# Sequence edits in a minibinder against a Bacillota DUF2383 protein

The target was a DUF2383 domain-containing protein from Bacillota, possibly represented here by a single domain. Its site was a largely hydrophobic helical surface, approached by a 63-residue minibinder with two helices. All structures and effects were computed rather than measured, with each effect resting on a model's assessment of the interface.

Target sequence: MSKDTLELLKECNAGCKSATNSMEQVQAYVKDSQLRKIIEQYNKEHILIGDECHKILDKAGETEKDPSPMAKTFSWISTEIKMMINDDEKKIADIMVDGCNMGIKALSRYLNEYKEADKESRNLTKKLIRLEQDFMNDLLGYL

Starting binder: MTLEELAEEMLRLLDRMGYLLQYYEFGDFGPDDGDIKEEIEEEFYEAHAEAAELKRMYEEAAQ

A model of the two together, with the target as the first chain:
Amino acid sequence: MSKDTLELLKECNAGCKSATNSMEQVQAYVKDSQLRKIIEQYNKEHILIGDECHKILDKAGETEKDPSPMAKTFSWISTEIKMMINDDEKKIADIMVDGCNMGIKALSRYLNEYKEADKESRNLTKKLIRLEQDFMNDLLGYL
Amino acid sequence: MTLEELAEEMLRLLDRMGYLLQYYEFGDFGPDDGDIKEEIEEEFYEAHAEAAELKRMYEEAAQ
């Protein structure tokens, strides 16, 4: 396994963990049953991609990467403050769309940085980017 | 400060934290840039501490 493949898989897996943490944090505030189902669906999809990354890393004898302490701190306090100020479904969708945009941006930068990553790791990362795009599209009606 | 002013300042601090996080994680650093990265991290946690204090004040004022 190349260094670039390893690093890309670790970041892809960390991205999935960050997304599931964020979705779990806001789920308690969701009142609309349709929005709740959308968030639950995408949470499951993130878990599936994360598990694929985990299996590849585990077979290579590598450990997973958690989101950085700074990234965890930012995600938590950002959602806490935003939900404290306004907890309606529009704000929930806004937070989730912001998370999708940040994820797409970060994952795209990793794809460009880790140029020697293998096809499987690159395809998993692209799959996650598409998932973020699809999630964002399903949230647009709630903005 | 009013609740509205507290909210606006907290949101400004979150924007700054997001910028600092992106700079820290994706900035173009060489081997001699350890001091710069430490300064970015310090600024991030100072903004976090400020935002947390304003959050506490907001919670008290909103009761």

Residues numbered up to 63 below are the binder's, and higher numbers are the target's. Each variant was compared with the parent sequence, the best design up to that point.

## Variant 1

The edits were leucine 14 to lysine, methionine 17 to tyrosine and alanine 51 to valine. On the target, Leu14 had contacted Ile77, Ser78, Ile81 and Lys82, Met17 had met Phe74 and Ile77, and Ala51 had grazed Ile81. The edits made predicted binding far worse, and no reliable complex emerged. Burying a charge among hydrophobic residues was a plausible cause.

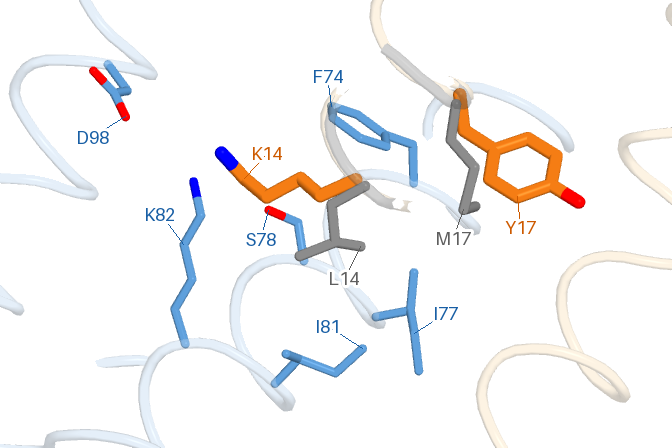
Leucine 14 to lysine and methionine 17 to tyrosine, overlaid on the parent's pose near target Phe74, Ile77 and Ile81, with old side chains gray, new ones orange and target residues blue. Throughout, dashed lines are the polar contacts of just the one model drawn; a bond that most other predictions lack is treated as absent in the text.

## Variant 2

Leucine 14 to isoleucine, in the same hydrophobic patch, accompanied glutamate 43 to aspartate and alanine 52 to leucine, where neither residue had steady target contact. Together they boosted predicted binding, and all were carried forward. Ile14 met target Phe74, Ser78 and Ile81, Leu52 brushed Ile77, and Asp43 remained uninvolved. Better hydrophobic fit may have contributed.

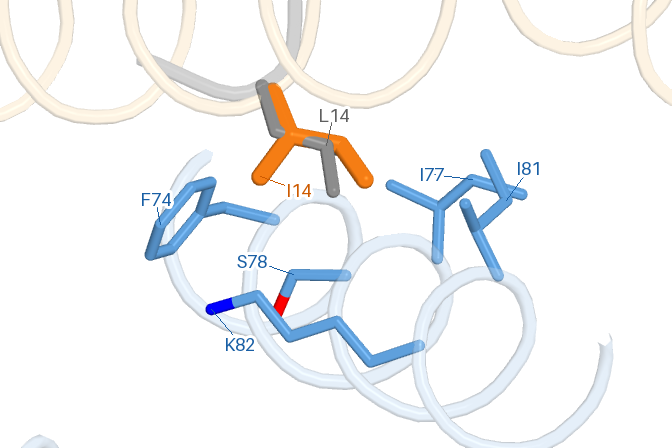
Leucine 14 to isoleucine, with target Phe74, Ser78 and Ile81.

## Variant 3

Leucine 6 to lysine changed a residue without steady target contact, while glutamate 25 to methionine replaced a hydrogen-bond partner of target Ser68. Modelled recognition of the target was better, and both edits were retained. Neither new residue made steady contact, and binder Phe26 lost target Tyr110, so the contacts did not explain the gain.

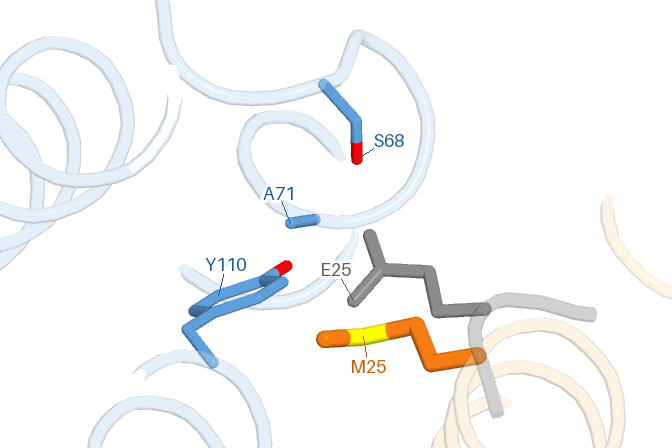
Glutamate 25 to methionine, with target Ser68, Ala71 and Tyr110.

## Variant 4

The edits were isoleucine 14 to tryptophan and phenylalanine 26 to glutamate. Ile14 had lain against target Phe74, Ile77, Ser78 and Ile81, and Phe26 against Lys105, Ala106 and Arg109. This variant was expected to bind far less tightly than the parent sequence. Trp14 hydrogen-bonded to Ser78 and reached Lys82 but lost Ile77, while Glu26 disengaged. New polar contacts, including a salt bridge from binder Lys55 to target Glu80, apparently could not replace the lost packing.

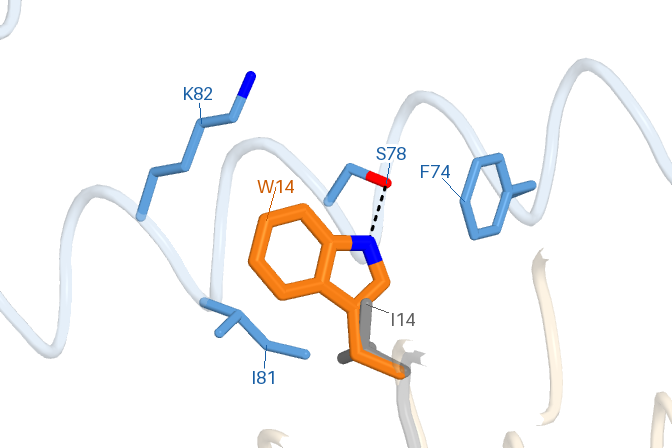
Isoleucine 14 to tryptophan, with the parent overlaid on the new pose near target Phe74, Ser78 and Ile81.

## Variant 5

Phenylalanine 26 to tyrosine was combined with tyrosine 45 to alanine and alanine 51 to glycine. The old residues had touched the target's Ala106 patch, Met70 and Thr73, and (lightly) Ile81, respectively. Predicted affinity was lower. Tyr26 only skimmed its patch, Ala45 lost contact and Gly51 still grazed Ile81. Reduced aromatic packing was a likely cause, and glycine may also have destabilized the helix.

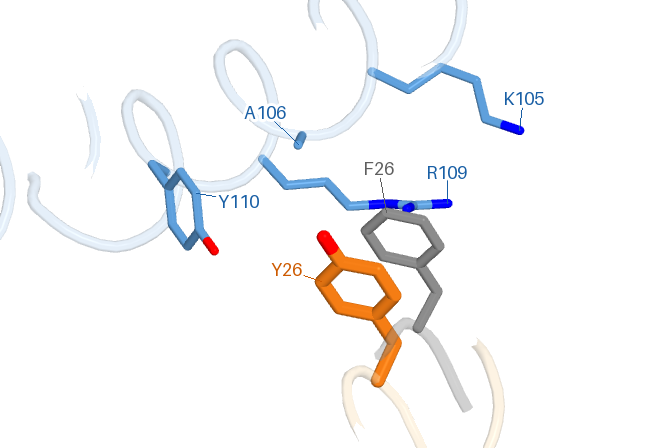
Phenylalanine 26 to tyrosine, with target Lys105, Ala106, Arg109 and Tyr110.

## Variant 6

Alanine 7 to valine and lysine 55 to isoleucine altered residues resting on target Ile85 and Met84, respectively. The computed result was a loss of binding. Val7 kept Ile85 and Ile55 added Ile77 and Ile81, while binder Ile14 exchanged Ile77 for Lys82. Both new residues are beta-branched, which may have suited these helical positions poorly despite the added packing.

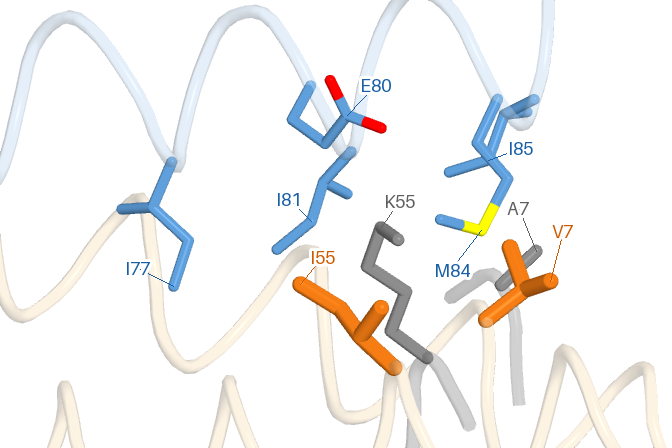
Lysine 55 to isoleucine and alanine 7 to valine, with target Ile81, Met84 and Ile85.

## Variant 7

The edits were alanine 7 to leucine, leucine 11 to arginine and phenylalanine 44 to aspartate. Ala7 and Leu11 had flanked target Ile85, and Phe44 had covered Met70, Thr73 and Phe74. These edits made predicted binding much worse, leaving no dependable pose. Charges facing nonpolar surface at both ends of the site were probably costly.

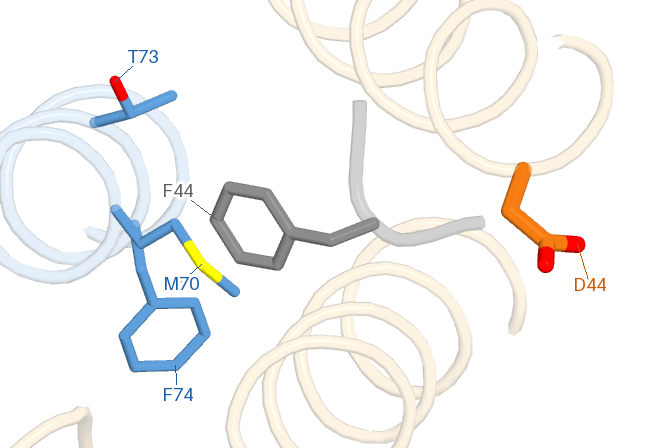
Phenylalanine 44 to aspartate, overlaid on the parent's pose beside target Met70, Thr73 and Phe74.

## Variant 8

Isoleucine 14 to methionine accompanied tyrosine 45 to phenylalanine and glutamate 59 to glycine. The old residues had contacted the target's Phe74–Ile81 stretch, Met70 and Thr73, and Met84, respectively. The combination reduced modelled binding. Met14 lost Phe74 and Ile77 while gaining Lys82, Phe45 added Pro69, and Gly59 scarcely reached Met84. Looser packing at positions 14 and 59 may have outweighed the additions.

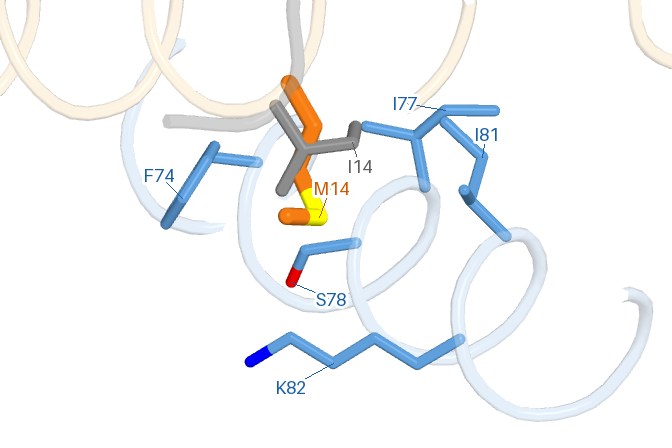
Isoleucine 14 to methionine, with target Phe74, Ile77, Ile81 and Lys82.

## Variant 9

The edits were tyrosine 24 to tryptophan, alanine 51 to serine and lysine 55 to leucine, at residues touching target Met70, Ile81 (faintly) and Met84, respectively. Predicted recognition was essentially intact, and the parent sequence was kept. Trp24 retained Met70, Ser51 skimmed Ile77 and Ile81, and Leu55 added Ile81. Packing lost by binder Met10, Ile14 and Leu52 may have offset these gains.

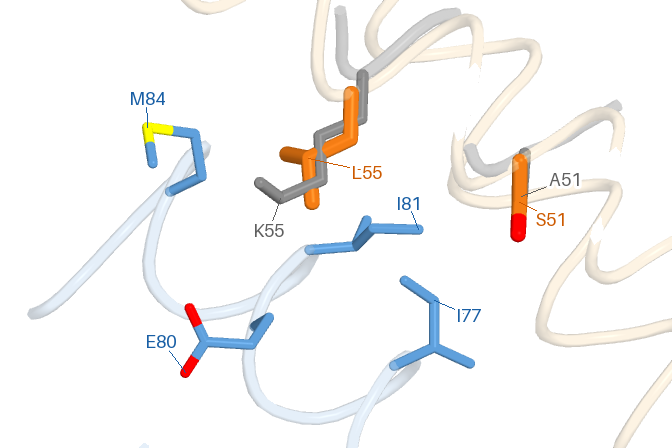
Lysine 55 to leucine and alanine 51 to serine, with target Ile77, Ile81 and Met84.

## Variant 10

Leucine 11 to methionine, phenylalanine 26 to tyrosine and tyrosine 45 to histidine replaced residues lying on target Ile85, the Ala106 patch, and Met70 and Thr73, respectively. The variant was expected to bind less tightly than its parent. Met11 added Lys82, but Tyr26 and His45 lacked steady contacts. These more polar rings seemed poorly matched to their surfaces.

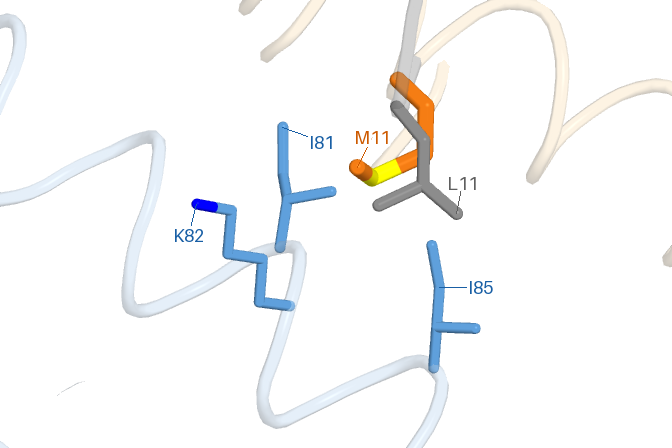
Leucine 11 to methionine, with target Ile81, Lys82 and Ile85.

## Variant 11

The edits were leucine 11 to histidine, leucine 21 to isoleucine and glutamate 59 to arginine. On the target, Leu11 had touched Ile85, Leu21 had spanned Met70, Ala71, Phe74 and Met102, and Glu59 had met Met84. Computed affinity was far lower. His11 kept Ile85, Ile21 lost Met102, and Arg59 only grazed Met84. These modest changes did not readily explain so large a drop.

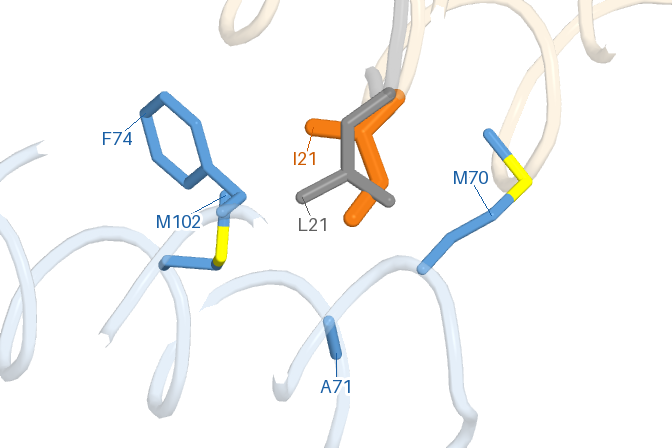
Leucine 21 to isoleucine, with target Met70, Ala71, Phe74 and Met102.

## Variant 12

Phenylalanine 26 to aspartate and tyrosine 58 to leucine removed rings from the target's Ala106 patch and Met84, respectively. The prediction was a large loss of binding, with no trustworthy pose. Although target Lys105 and Arg109 are positively charged, their aliphatic stems probably suited a ring better than a carboxylate.

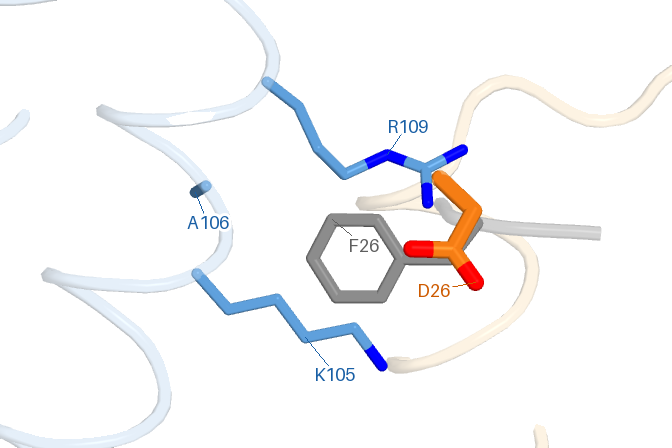
Phenylalanine 26 to aspartate, overlaid on the parent's pose near target Lys105, Ala106 and Arg109.

## Variant 13

Leucine 21 to isoleucine, phenylalanine 26 to methionine and phenylalanine 44 to tryptophan altered residues around target Met70, Phe74 and Ala106. The edits made modelled binding far worse. Ile21 again lost Met102, and Met26 merely brushed Arg109. Trp44 kept Met70, Thr73 and Phe74, but its bulk may have displaced binder Tyr45, which lost its contacts.

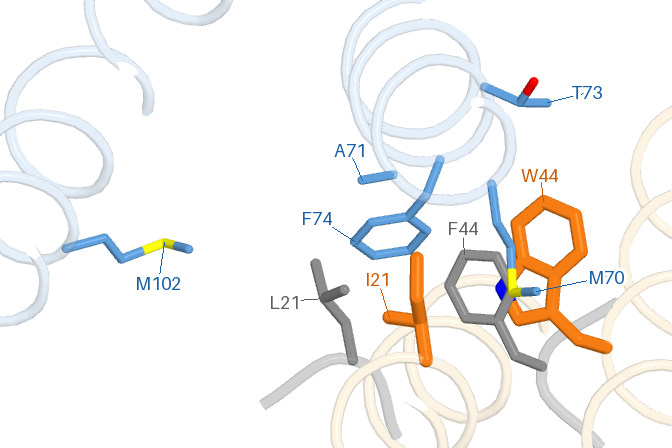
Leucine 21 to isoleucine and phenylalanine 44 to tryptophan, with target Met70, Phe74 and Met102.

## Variant 14

Phenylalanine 44 to methionine and glutamate 59 to arginine replaced partners of target Met70, Thr73 and Phe74, and of Met84, respectively. The pair sharply reduced predicted binding, and no reliable complex was obtained. Position 44 may have needed phenylalanine's particular shape, although Arg59 had also appeared in an earlier large loss.

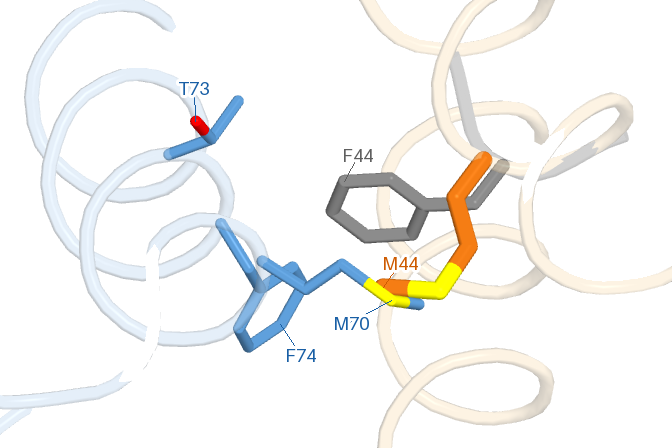
Phenylalanine 44 to methionine, overlaid on the parent's pose beside target Met70, Thr73 and Phe74.

## Variant 15

Glutamine 22 to histidine and tyrosine 24 to glutamine changed residues touching target Met102 and Met70, respectively. Computed recognition was better, and both edits were carried forward. His22 hydrogen-bonded to target Lys105, and Gln24 kept Met70. Binder Met25 now reached Met102, and Tyr45 hydrogen-bonded to the Met70 backbone. Adding polar bonds while preserving the hydrophobic core probably helped.

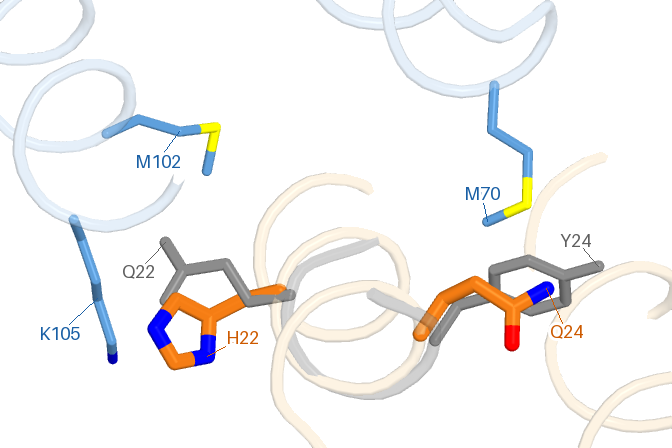
Glutamine 22 to histidine and tyrosine 24 to glutamine, with target Met70, Met102 and Lys105.

## Variant 16

The edits were methionine 10 to phenylalanine, isoleucine 14 to phenylalanine and lysine 55 to isoleucine. Met10 had contacted target Ile81 and Met84, Ile14 the Phe74–Ile81 stretch, and Lys55 Met84. The variant was expected to bind far less tightly than its parent and gave no credible pose. Neighboring rings plausibly overcrowded the area around Ile81.

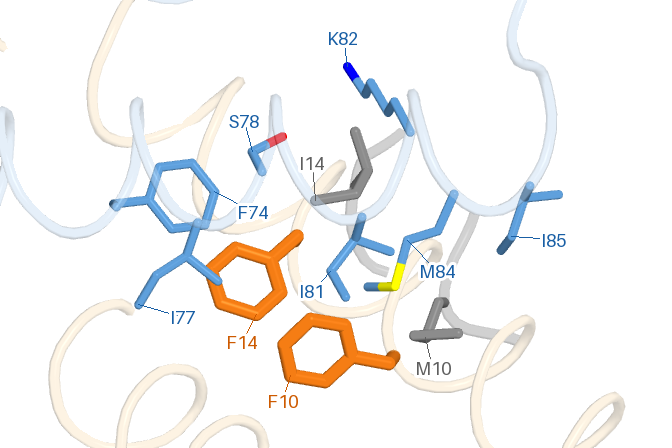
Isoleucine 14 to phenylalanine and methionine 10 to phenylalanine, with target Phe74, Ile81 and Met84.

## Variant 17

Leucine 11 to glutamate, glutamine 24 to arginine and histidine 48 to alanine replaced partners of target Ile85, Met70, and Thr73 and Ile77, respectively. Predicted affinity was lower. Glu11 exchanged Ile85 for a salt bridge with target Lys91, Arg24 kept Met70, and Ala48 retained only marginal contact. The salt bridge apparently did not compensate for the diminished packing.

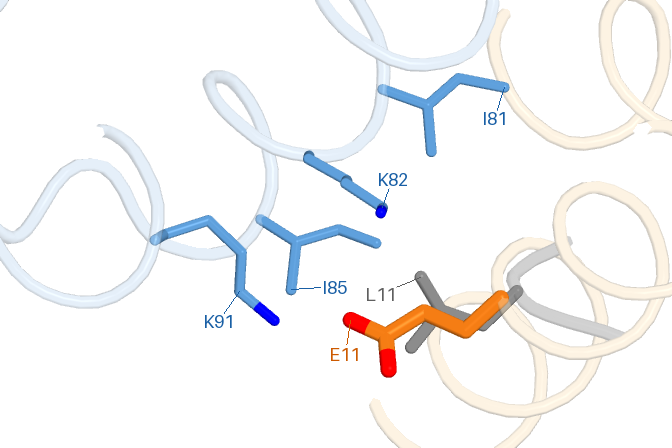
Leucine 11 to glutamate, with target Ile85 and Lys91.

## Final design and requirements of the site

Variant 15, which included the edits of variants 2 and 3, was the best design. It had a confidently modelled interface and was predicted to bind far better than the starting binder.

Final binder: MTLEEKAEEMLRLIDRMGYLLHYQMFGDFGPDDGDIKEEIEEDFYEAHAEALELKRMYEEAAQ

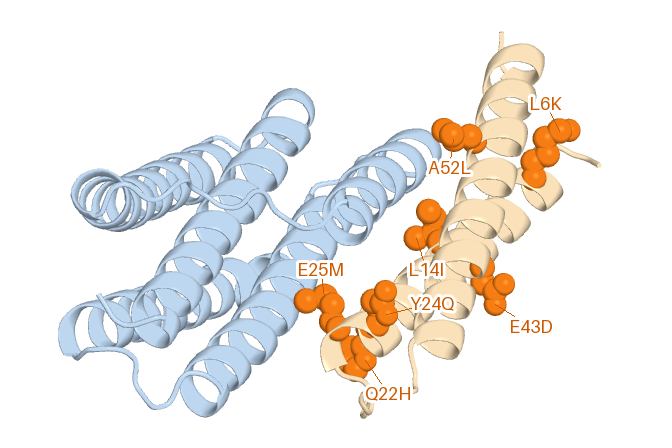
The final complex, with the target pale blue, the binder pale orange and side chains differing from the start as orange spheres.

Because edits were always combined, preferences at single positions remained inferences. The predictions favored medium-sized nonpolar binder residues along the target's Met70–Ile85 stretch: Met10, Leu11, Ile14, Met17 and Leu21. They also favored Phe26 on the Ala106 patch, and Phe44 and Tyr45 over Met70 and Thr73; every variant replacing one of these rings fared worse. His48, Tyr58 and Glu59 completed the packing on Ile77 and Met84. Polar residues suited the rim, as with His22 beside target Lys105 and Gln24 beside Met70.

The predictions disfavored charges at binder positions 11, 14, 26 and 44, bulky rings at 10 and 14, isoleucine at 21 and 55, arginine at 59, and polar bonds gained at the expense of hydrophobic packing.